# Shaping a nanobody against Triplophysa cystatin-B

A glutamine on a helix of Triplophysa cystatin-B is the landmark of this site: the starting nanobody hydrogen-bonds to it and lays an aromatic ring against it. None of these binders has been made or assayed, so structures and outcomes alike are computed.

Target sequence: MSRPVGGYGEEIDLHSEIQGICEKVKPNVEKKADQKFHTFIPLSFIQQIVAGTNYIIKVYVGHAGADECIHVKVFQALSGNGGKLAVHGHQYPKTKADIITTF

Starting nanobody: QVQLQESGGGLVQAGGSLRLSCAASGGTFSDYTMGWFRQAPGKEREFVAASNELVDRTYYADSVRGRFTISRDNAKNTVYLEMNSLKPEDTAVYYCAARDVYKTRLFEADGYEFWGQGTQVTVSS

A model of the two together, with the target as the first chain:
């Protein structure tokens, strides 16, 4: 069963703000995925502007060059609410070629 | 430890082109993300471009996107910055830098462990 897809933009290459978000949420992602990722390199993301912003971020997690990614959903609250980050879900395993889908 | 040496800087008129080279020695070149930074007088070093071969991605500052191209020649342990459509605001000392390919701080100078000596690029109007 598909969910409504709306409000997300096209896939965007990594920039420094998303790099920072990934650094902050990595421990929570590892806890929720029950995984320890020695490699955690964000590659790209999609975003949806709501009261805050939902990001779905493609993160490379391969060991020894393996083609392995995780897609992580992160909510960032508006700055007026402290800009707090919350991990809302993940899809794992994925490959570098897998297109980011909404969830 | 890797050691880096830039070359190819010089004086060029606005609209012109230059190619910078950065030779790496003393390490395993494929273990590093290679980056270019620049520093104009009185300013902090700013990110220009980077190449991370582990994930097969290149990255550019918005101010240079479409004009500059980073590339690597792994056989020569060399990274290049091809600079086209140069503007006076591109005038700076250009630095080659290297960091572990598994690390994530690509856009900040303090994320890079190894640095070259720099090469001056001057773009006249």
């Amino acid at each position: 069963m598909s969910r409504p897809v709306g409000g997300y933009g096209e896939e965007i290459d990594l920039h420094s703000e998303i790099q920072g978000i990934c650094e902050k949420v990595k421990p929570n992602v590892e806890k929720k995925a029950d995984q320890k990722f020695h490699t955690f390199i964000p590659l790209s993301f999609i975003q949806q502007i709501v009261a805050g912003t939902n990001y779905i971020i493609k993160v490379y997690v391969g060991h020894a060059g393996a083609d392995e990614c995780i897609h992580v959903k992160v909510f960032q609250a508006l700055s007026g609410n402290g800009g707090k980050l919350a991990v809302h879900g993940h899809q794992y395993p994925k490959t570098k070629a897998d297109i980011i889908t909404t969830f | 430890q890797v050691q880096l040496q830039e070359s190819g800087g010089g004086l060029v008129q606005a609209g012109g082109s230059l190619r910078l080279s950065c030779a790496a020695s003393g390490g395993t070149f494929s273990d590093y993300t290679m980056g270019w930074f620049r520093q104009a007088p009185g300013k902090e070093r700013e990110f220009v471009a980077a190449s991370n071969e582990l994930v097969d991605r290149t990255y550019y500052a918005d101010s240079v996107r479409g004009r500059f191209t980073i590339s690597r020649d792994n056989a020569k342990n060399t990274v290049y910055l091809e600079m086209n459509s140069l503007k006076p605001e591109d005038t700076a000392v250009y630095y080659c830098a290297a960091r572990d390919v598994y690390k994530t701080r690509l856009f900040e100078a303090d994320g890079y462990e190894f640095w070259g000596q720099g090469t001056q690029v001057t773009v006249s109007s």

Numbering runs sequentially along each chain, with no antibody scheme. That glutamine is the target's Gln19, met by Leu106, Phe107 and Glu108 in the binder's CDR3. The binder's CDR2 rests on target Leu14, Leu43 and Tyr60. All swaps below are in the binder.

## The rim near target Thr39 and the Leu14/Ile41 patch

The Tyr59→Thr/Tyr102→Phe mutant is predicted to underperform the starting design. In CDR2, Tyr59 lies against target Leu14, which the shorter threonine hardly reaches. In CDR3, Tyr102 rests on target Thr39, whereas phenylalanine only grazes Thr39, Ile41 and Ala64. Either loosened contact could account for the loss, and neither swap is kept.

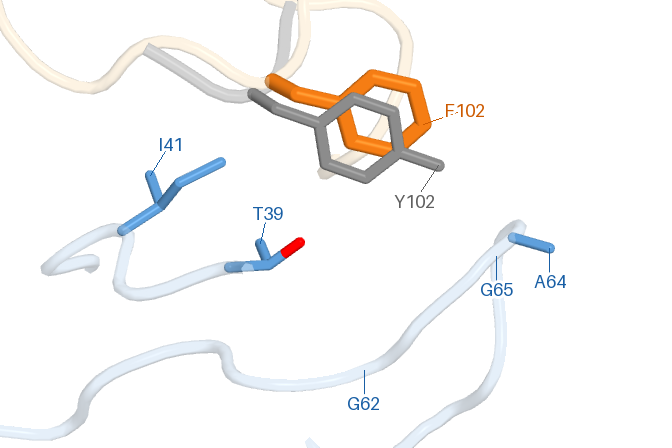
Tyr102→Phe near target Thr39, Ile41 and Ala64, with the old side chain gray, the new one orange and target residues blue. Only one of the repeated predictions is pictured each time, with dashes for its possible hydrogen bonds; the text goes by what most predictions agree on, which may be fewer bonds.

Introducing Tyr102→His/Leu106→Phe raises predicted affinity over the starting design. Phe106 keeps leucine's backbone hydrogen bond to target Gln19 and adds packing against target Leu14 and Ile41. His102 only brushes target Thr39 and Ile41, so the broad ring covering two hydrophobic side chains is the likelier source of the gain, though the swaps are not separated. Both carry forward into the best design so far.

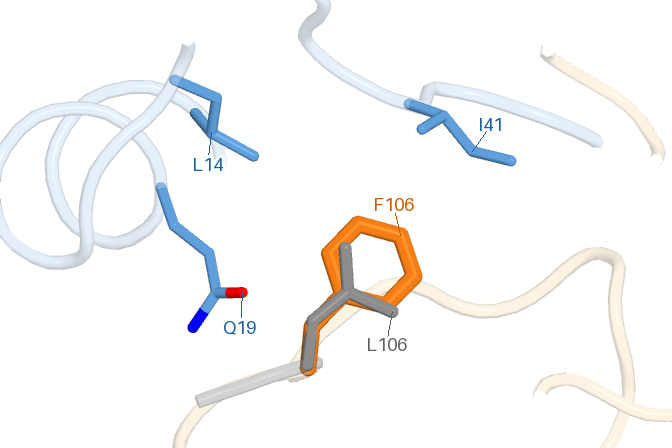
Leu106→Phe beside target Leu14, Gln19 and Ile41.

## CDR3 along the target helix

For Leu54→Ile/His102→Tyr/Phe107→Arg, the predicted outcome is a large loss of affinity. The mutant has no reliable bound pose, so only the old contacts can guide us. Binder Leu54 normally sits on target Tyr60, and Phe107 spreads across target Leu14, His15, Ser16 and Gln19. A flexible, charged arginine is plausibly a poor substitute for that ring.

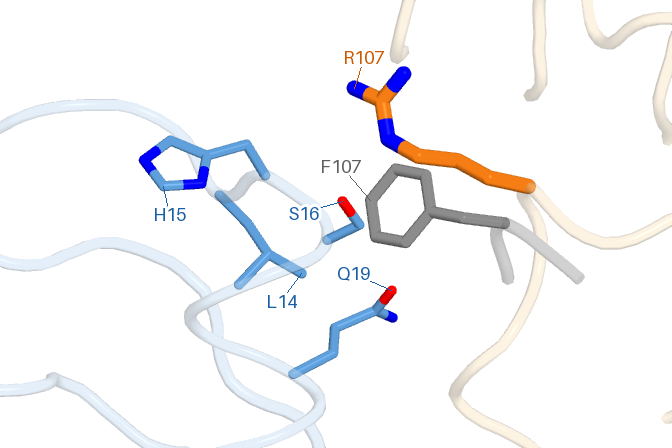
Phe107→Arg with target Leu14, His15, Ser16 and Gln19.

If we introduce His102→Lys/Phe106→Ile, we can expect looser binding than in the best design so far. Lysine skims the rim much as histidine does. Ile106 retains the backbone bond to target Gln19 but gives up the packing on Leu14 and Ile41, which suggests that hydrophobicity without the ring's reach is insufficient. Next door, binder Arg105 loses its backbone bond to target Gln19 and its packing against Glu23.

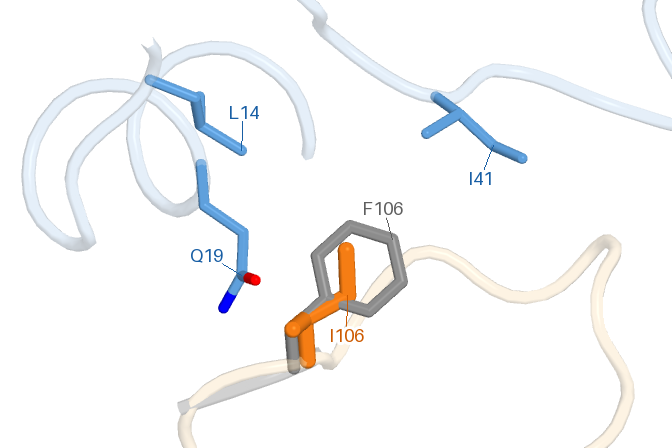
Phe106→Ile with target Leu14, Gln19 and Ile41.

Here's the deal with Leu54→Val/Thr104→Ser/Phe106→Arg: it is predicted to bind far worse. No dependable complex emerges. Arginine would bring a charge to the greasy target pair Leu14 and Ile41, while valine shortens the side chain reaching target Tyr60. Thr104 makes only light contact to begin with, so serine's part is hard to judge.

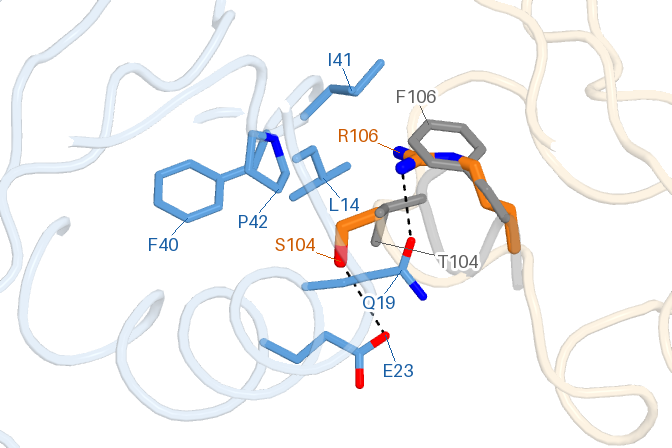
Thr104→Ser/Phe106→Arg among target Leu14, Gln19, Glu23 and Ile41.

The Leu54→Ile/Phe106→Leu/Phe107→Arg mutant's modelled engagement with the target fades sharply. Its placement is uncertain, but it lacks both neighboring rings that cover target Leu14, Ile41 and the start of the helix. Losing that cover is a reasonable explanation, with the altered branching at binder position 54 a possible contributor.

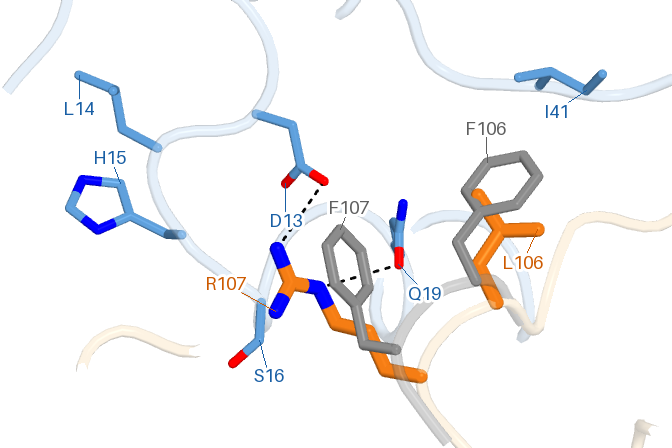
Phe106→Leu/Phe107→Arg near target Leu14, His15, Ser16, Gln19 and Ile41.

In predicted binding, His102→Trp/Phe107→Asn/Glu108→Ser falls far short of the best design so far. There is no trustworthy pose to inspect. Asparagine offers much less surface than Phe107, serine may be too short to reproduce Glu108's hydrogen bond to target Gln19, and tryptophan adds bulk beside target Thr39. Any of these could matter.

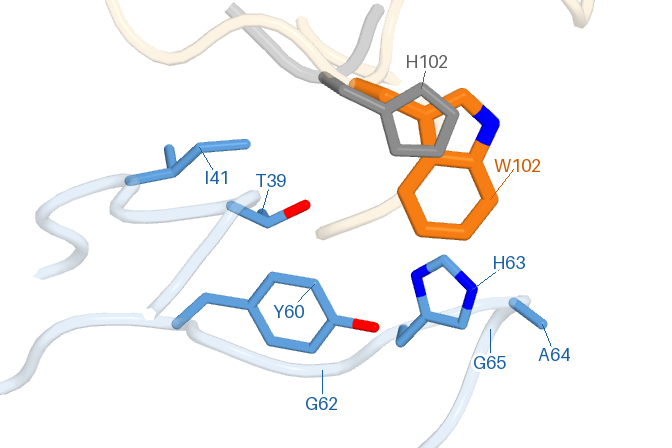
His102→Trp near target Thr39, Ile41, Tyr60 and Ala64.

Introducing Thr104→Gly/Phe106→Leu/Glu108→Arg greatly lowers computed affinity. The bound arrangement is unresolved. Glycine may make CDR3 floppier, leucine removes the ring lying on target Leu14 and Ile41, and arginine reverses the charge of a residue that hydrogen-bonds to target Gln19.

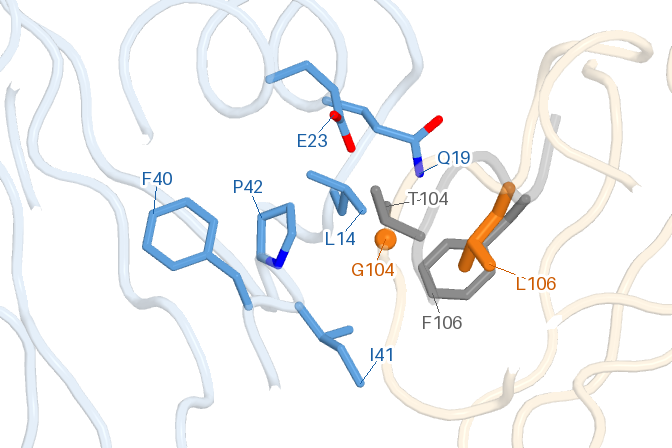
Thr104→Gly/Phe106→Leu with target Leu14, Gln19, Phe40, Ile41 and Pro42.

For Arg105→His/Phe106→Met, the prediction is a steep drop in affinity. His105 still lies against target Glu23, but a hydrogen bond replaces arginine's salt bridge, and its backbone bond to target Gln19 disappears. Met106 keeps its own backbone bond while losing the packing on target Leu14 and Ile41. Elsewhere, binder His102 settles onto target Thr39, and binder Thr104 meets target Pro42 and hydrogen-bonds to the Phe40 backbone. Those additions apparently cannot make up for the losses.

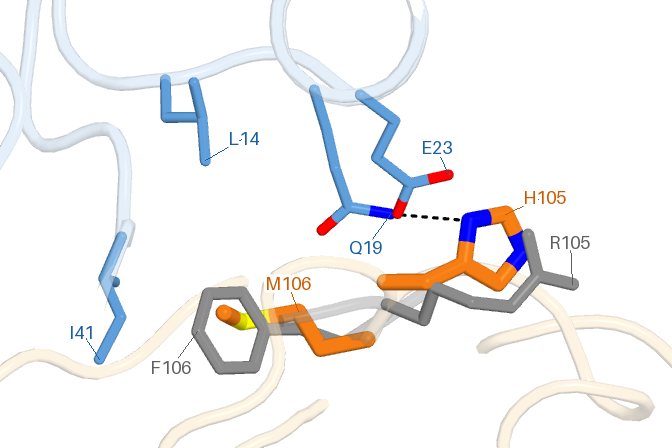
Arg105→His/Phe106→Met beside target Leu14, Gln19, Glu23 and Ile41.

## CDR2 and CDR3 across the strands and helix

If we introduce Asn52→Glu/Phe106→Tyr, the expectation is much looser binding. The nanobody cannot be placed with confidence. Asn52 in CDR2 just reaches target Ile41, which Phe106 also covers, so the swaps would put a carboxylate and a hydroxyl near the same hydrophobic patch. Stripping water from either without supplying a polar partner could be costly.

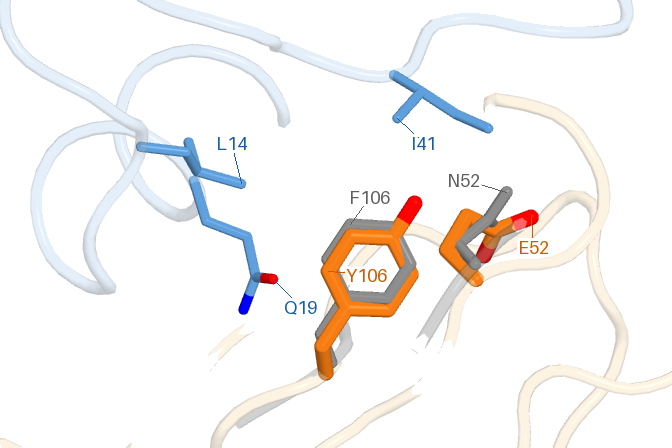
Asn52→Glu/Phe106→Tyr with target Leu14, Gln19 and Ile41.

The story with His102→Lys/Phe107→Arg/Glu108→Lys is that it binds far worse in the prediction. No clear pose accompanies it. CDR3 becomes considerably more positive while giving up the ring on the target helix and the glutamate that bonds to target Gln19, so charge and lost contacts cannot be told apart as causes.

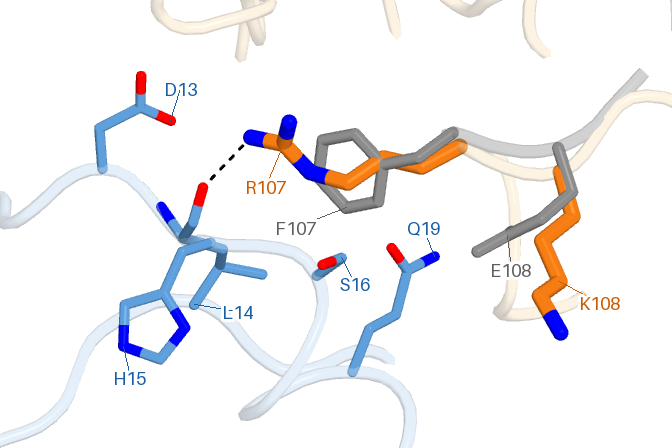
Phe107→Arg/Glu108→Lys near target Asp13, Leu14, His15, Ser16 and Gln19.

With Leu54→Ile/Arg57→Ser/Thr104→Leu, engagement is predicted to weaken greatly. The new contacts are unknown because the pose is unreliable. Binder Arg57, salt-bridged to target Asp13 at the start, only grazes target Leu43 in the best design so far. Thr104 lightly touches target Gln19, Glu23, Phe40 and Pro42, where helix meets strand, and leucine might crowd that space.

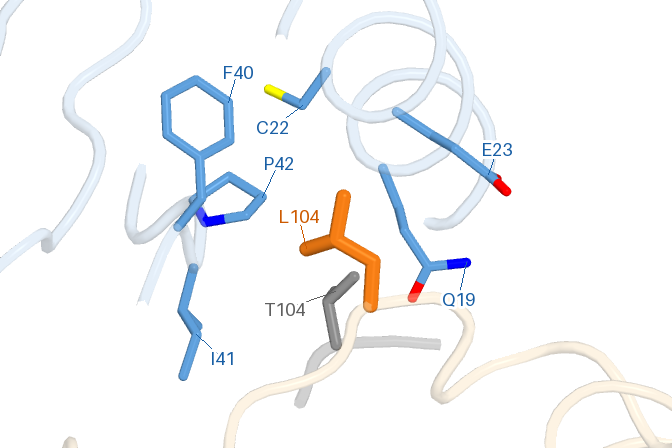
Thr104→Leu among target Gln19, Glu23, Phe40, Ile41 and Pro42.

The Leu54→Phe/Arg105→Tyr/Phe107→Ser mutant trails the best design so far by a wide margin in computed binding. It finds no convincing pose. Tyrosine cannot replace Arg105's salt bridge to target Glu23, and serine is unlikely to cover Phe107's footprint. Whatever a ring at position 54 might offer target Tyr60, it does not rescue this combination.

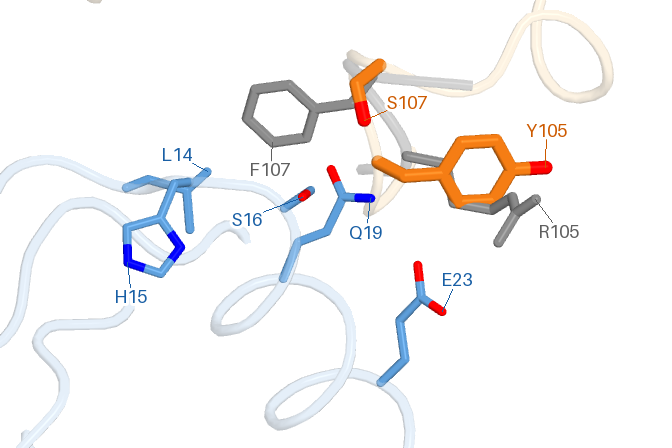
Arg105→Tyr/Phe107→Ser laid onto the earlier design's pose, with target Leu14, His15, Ser16, Gln19 and Glu23.

## Around target Thr39 to Pro42

Introducing Asn52→Asp/His102→Tyr sharply lowers predicted affinity. The old contacts, both faint, don't explain this, and the mutant has no well-defined pose. Tyrosine is accommodated at 102 in the starting design, which casts some suspicion on the acid near target Ile41, although tyrosine could behave differently alongside Phe106.

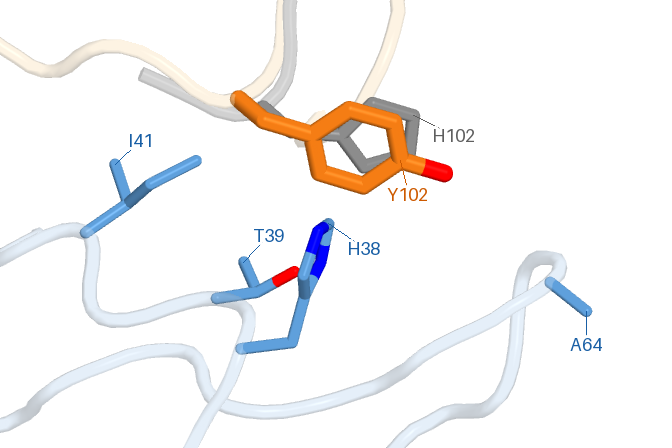
His102→Tyr beside target His38, Thr39, Ile41 and Ala64.

For Thr104→Phe/Phe106→Leu/Phe107→Arg, the computed result is a major loss of affinity. How it would sit on the target is unclear. Both established CDR3 rings are gone, and the new one at 104 would have to fit between the target's helix and strand, where it may be too bulky.

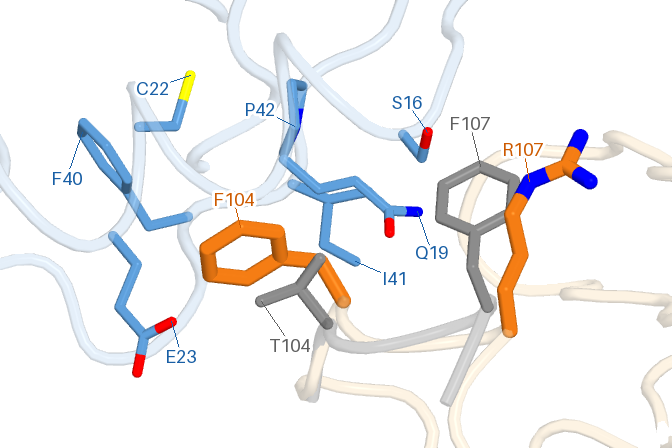
Thr104→Phe/Phe107→Arg with target Ser16, Gln19, Glu23, Phe40 and Pro42.

If we introduce Arg99→Gln/Thr104→Ala/Glu113→Asp, we see much tighter predicted binding. Ala104 rests against target Ile41, replacing threonine's glancing contacts, and binder His102 now packs against target Thr39. Binder Arg105 loses its backbone bond to target Gln19 and its packing on Glu23, but keeps the salt bridge. A small methyl group may let the loop seat closer to the strand. Positions 99 and 113 have no lasting target contact before or after, yet they could shape CDR3, so alanine cannot take sole credit. All three swaps are kept.

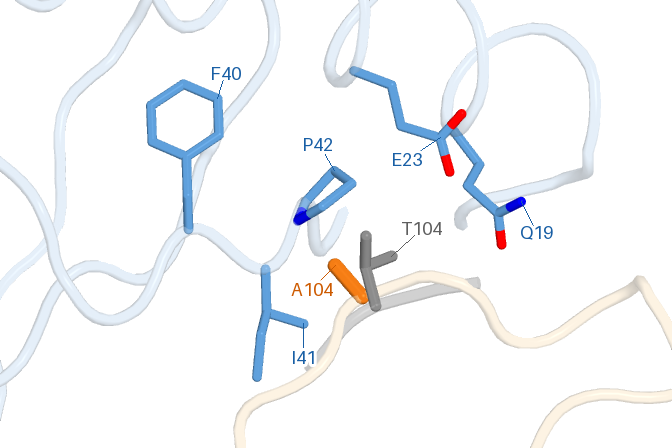
Thr104→Ala among target Gln19, Glu23, Phe40, Ile41 and Pro42.

## The whole interface

The best design overall carries Arg99→Gln/Tyr102→His/Thr104→Ala/Leu106→Phe/Glu113→Asp. It is predicted to bind far better than the start, with a confidently modelled interface.

Final sequence: QVQLQESGGGLVQAGGSLRLSCAASGGTFSDYTMGWFRQAPGKEREFVAASNELVDRTYYADSVRGRFTISRDNAKNTVYLEMNSLKPEDTAVYYCAAQDVHKARFFEADGYDFWGQGTQVTVSS

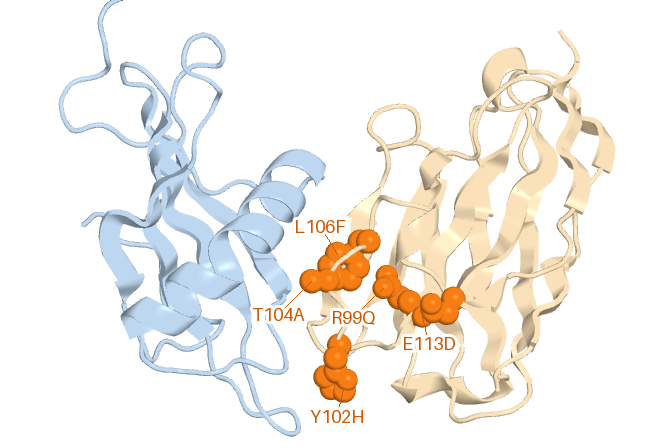
The final complex, with the target pale blue, the binder pale orange and side chains that differ from the start as orange spheres.

The predictions favor phenylalanines at binder positions 106 and 107, the first covering target Leu14 and Ile41 and the second spanning Leu14, His15, Ser16 and Gln19. Both make backbone hydrogen bonds to target Gln19. Charged residues flank them: Arg105 pairs with target Glu23, and Glu108 hydrogen-bonds to target Gln19.

Toward the strands, the favored binder has a small alanine at 104 against target Ile41 and a histidine at 102 against target His38 and Thr39, with Gln99 and Asp113 accompanying them outside the interface. Its CDR2 stays hydrophobic where it touches: Leu54 on target Tyr60, Val55 on target Ile41, Leu43 and Tyr60, and Tyr59 on target Leu14.

The predictions disfavor mutants that replace either phenylalanine, remove the charged partners at 105 or 108, put an acid at 52, or add bulk at 104. Small size alone is no guarantee at 104, since serine and glycine both appear in poor mutants. Every mutant combines swaps, so these preferences are inferred from patterns, the most consistent being to keep the two CDR3 rings.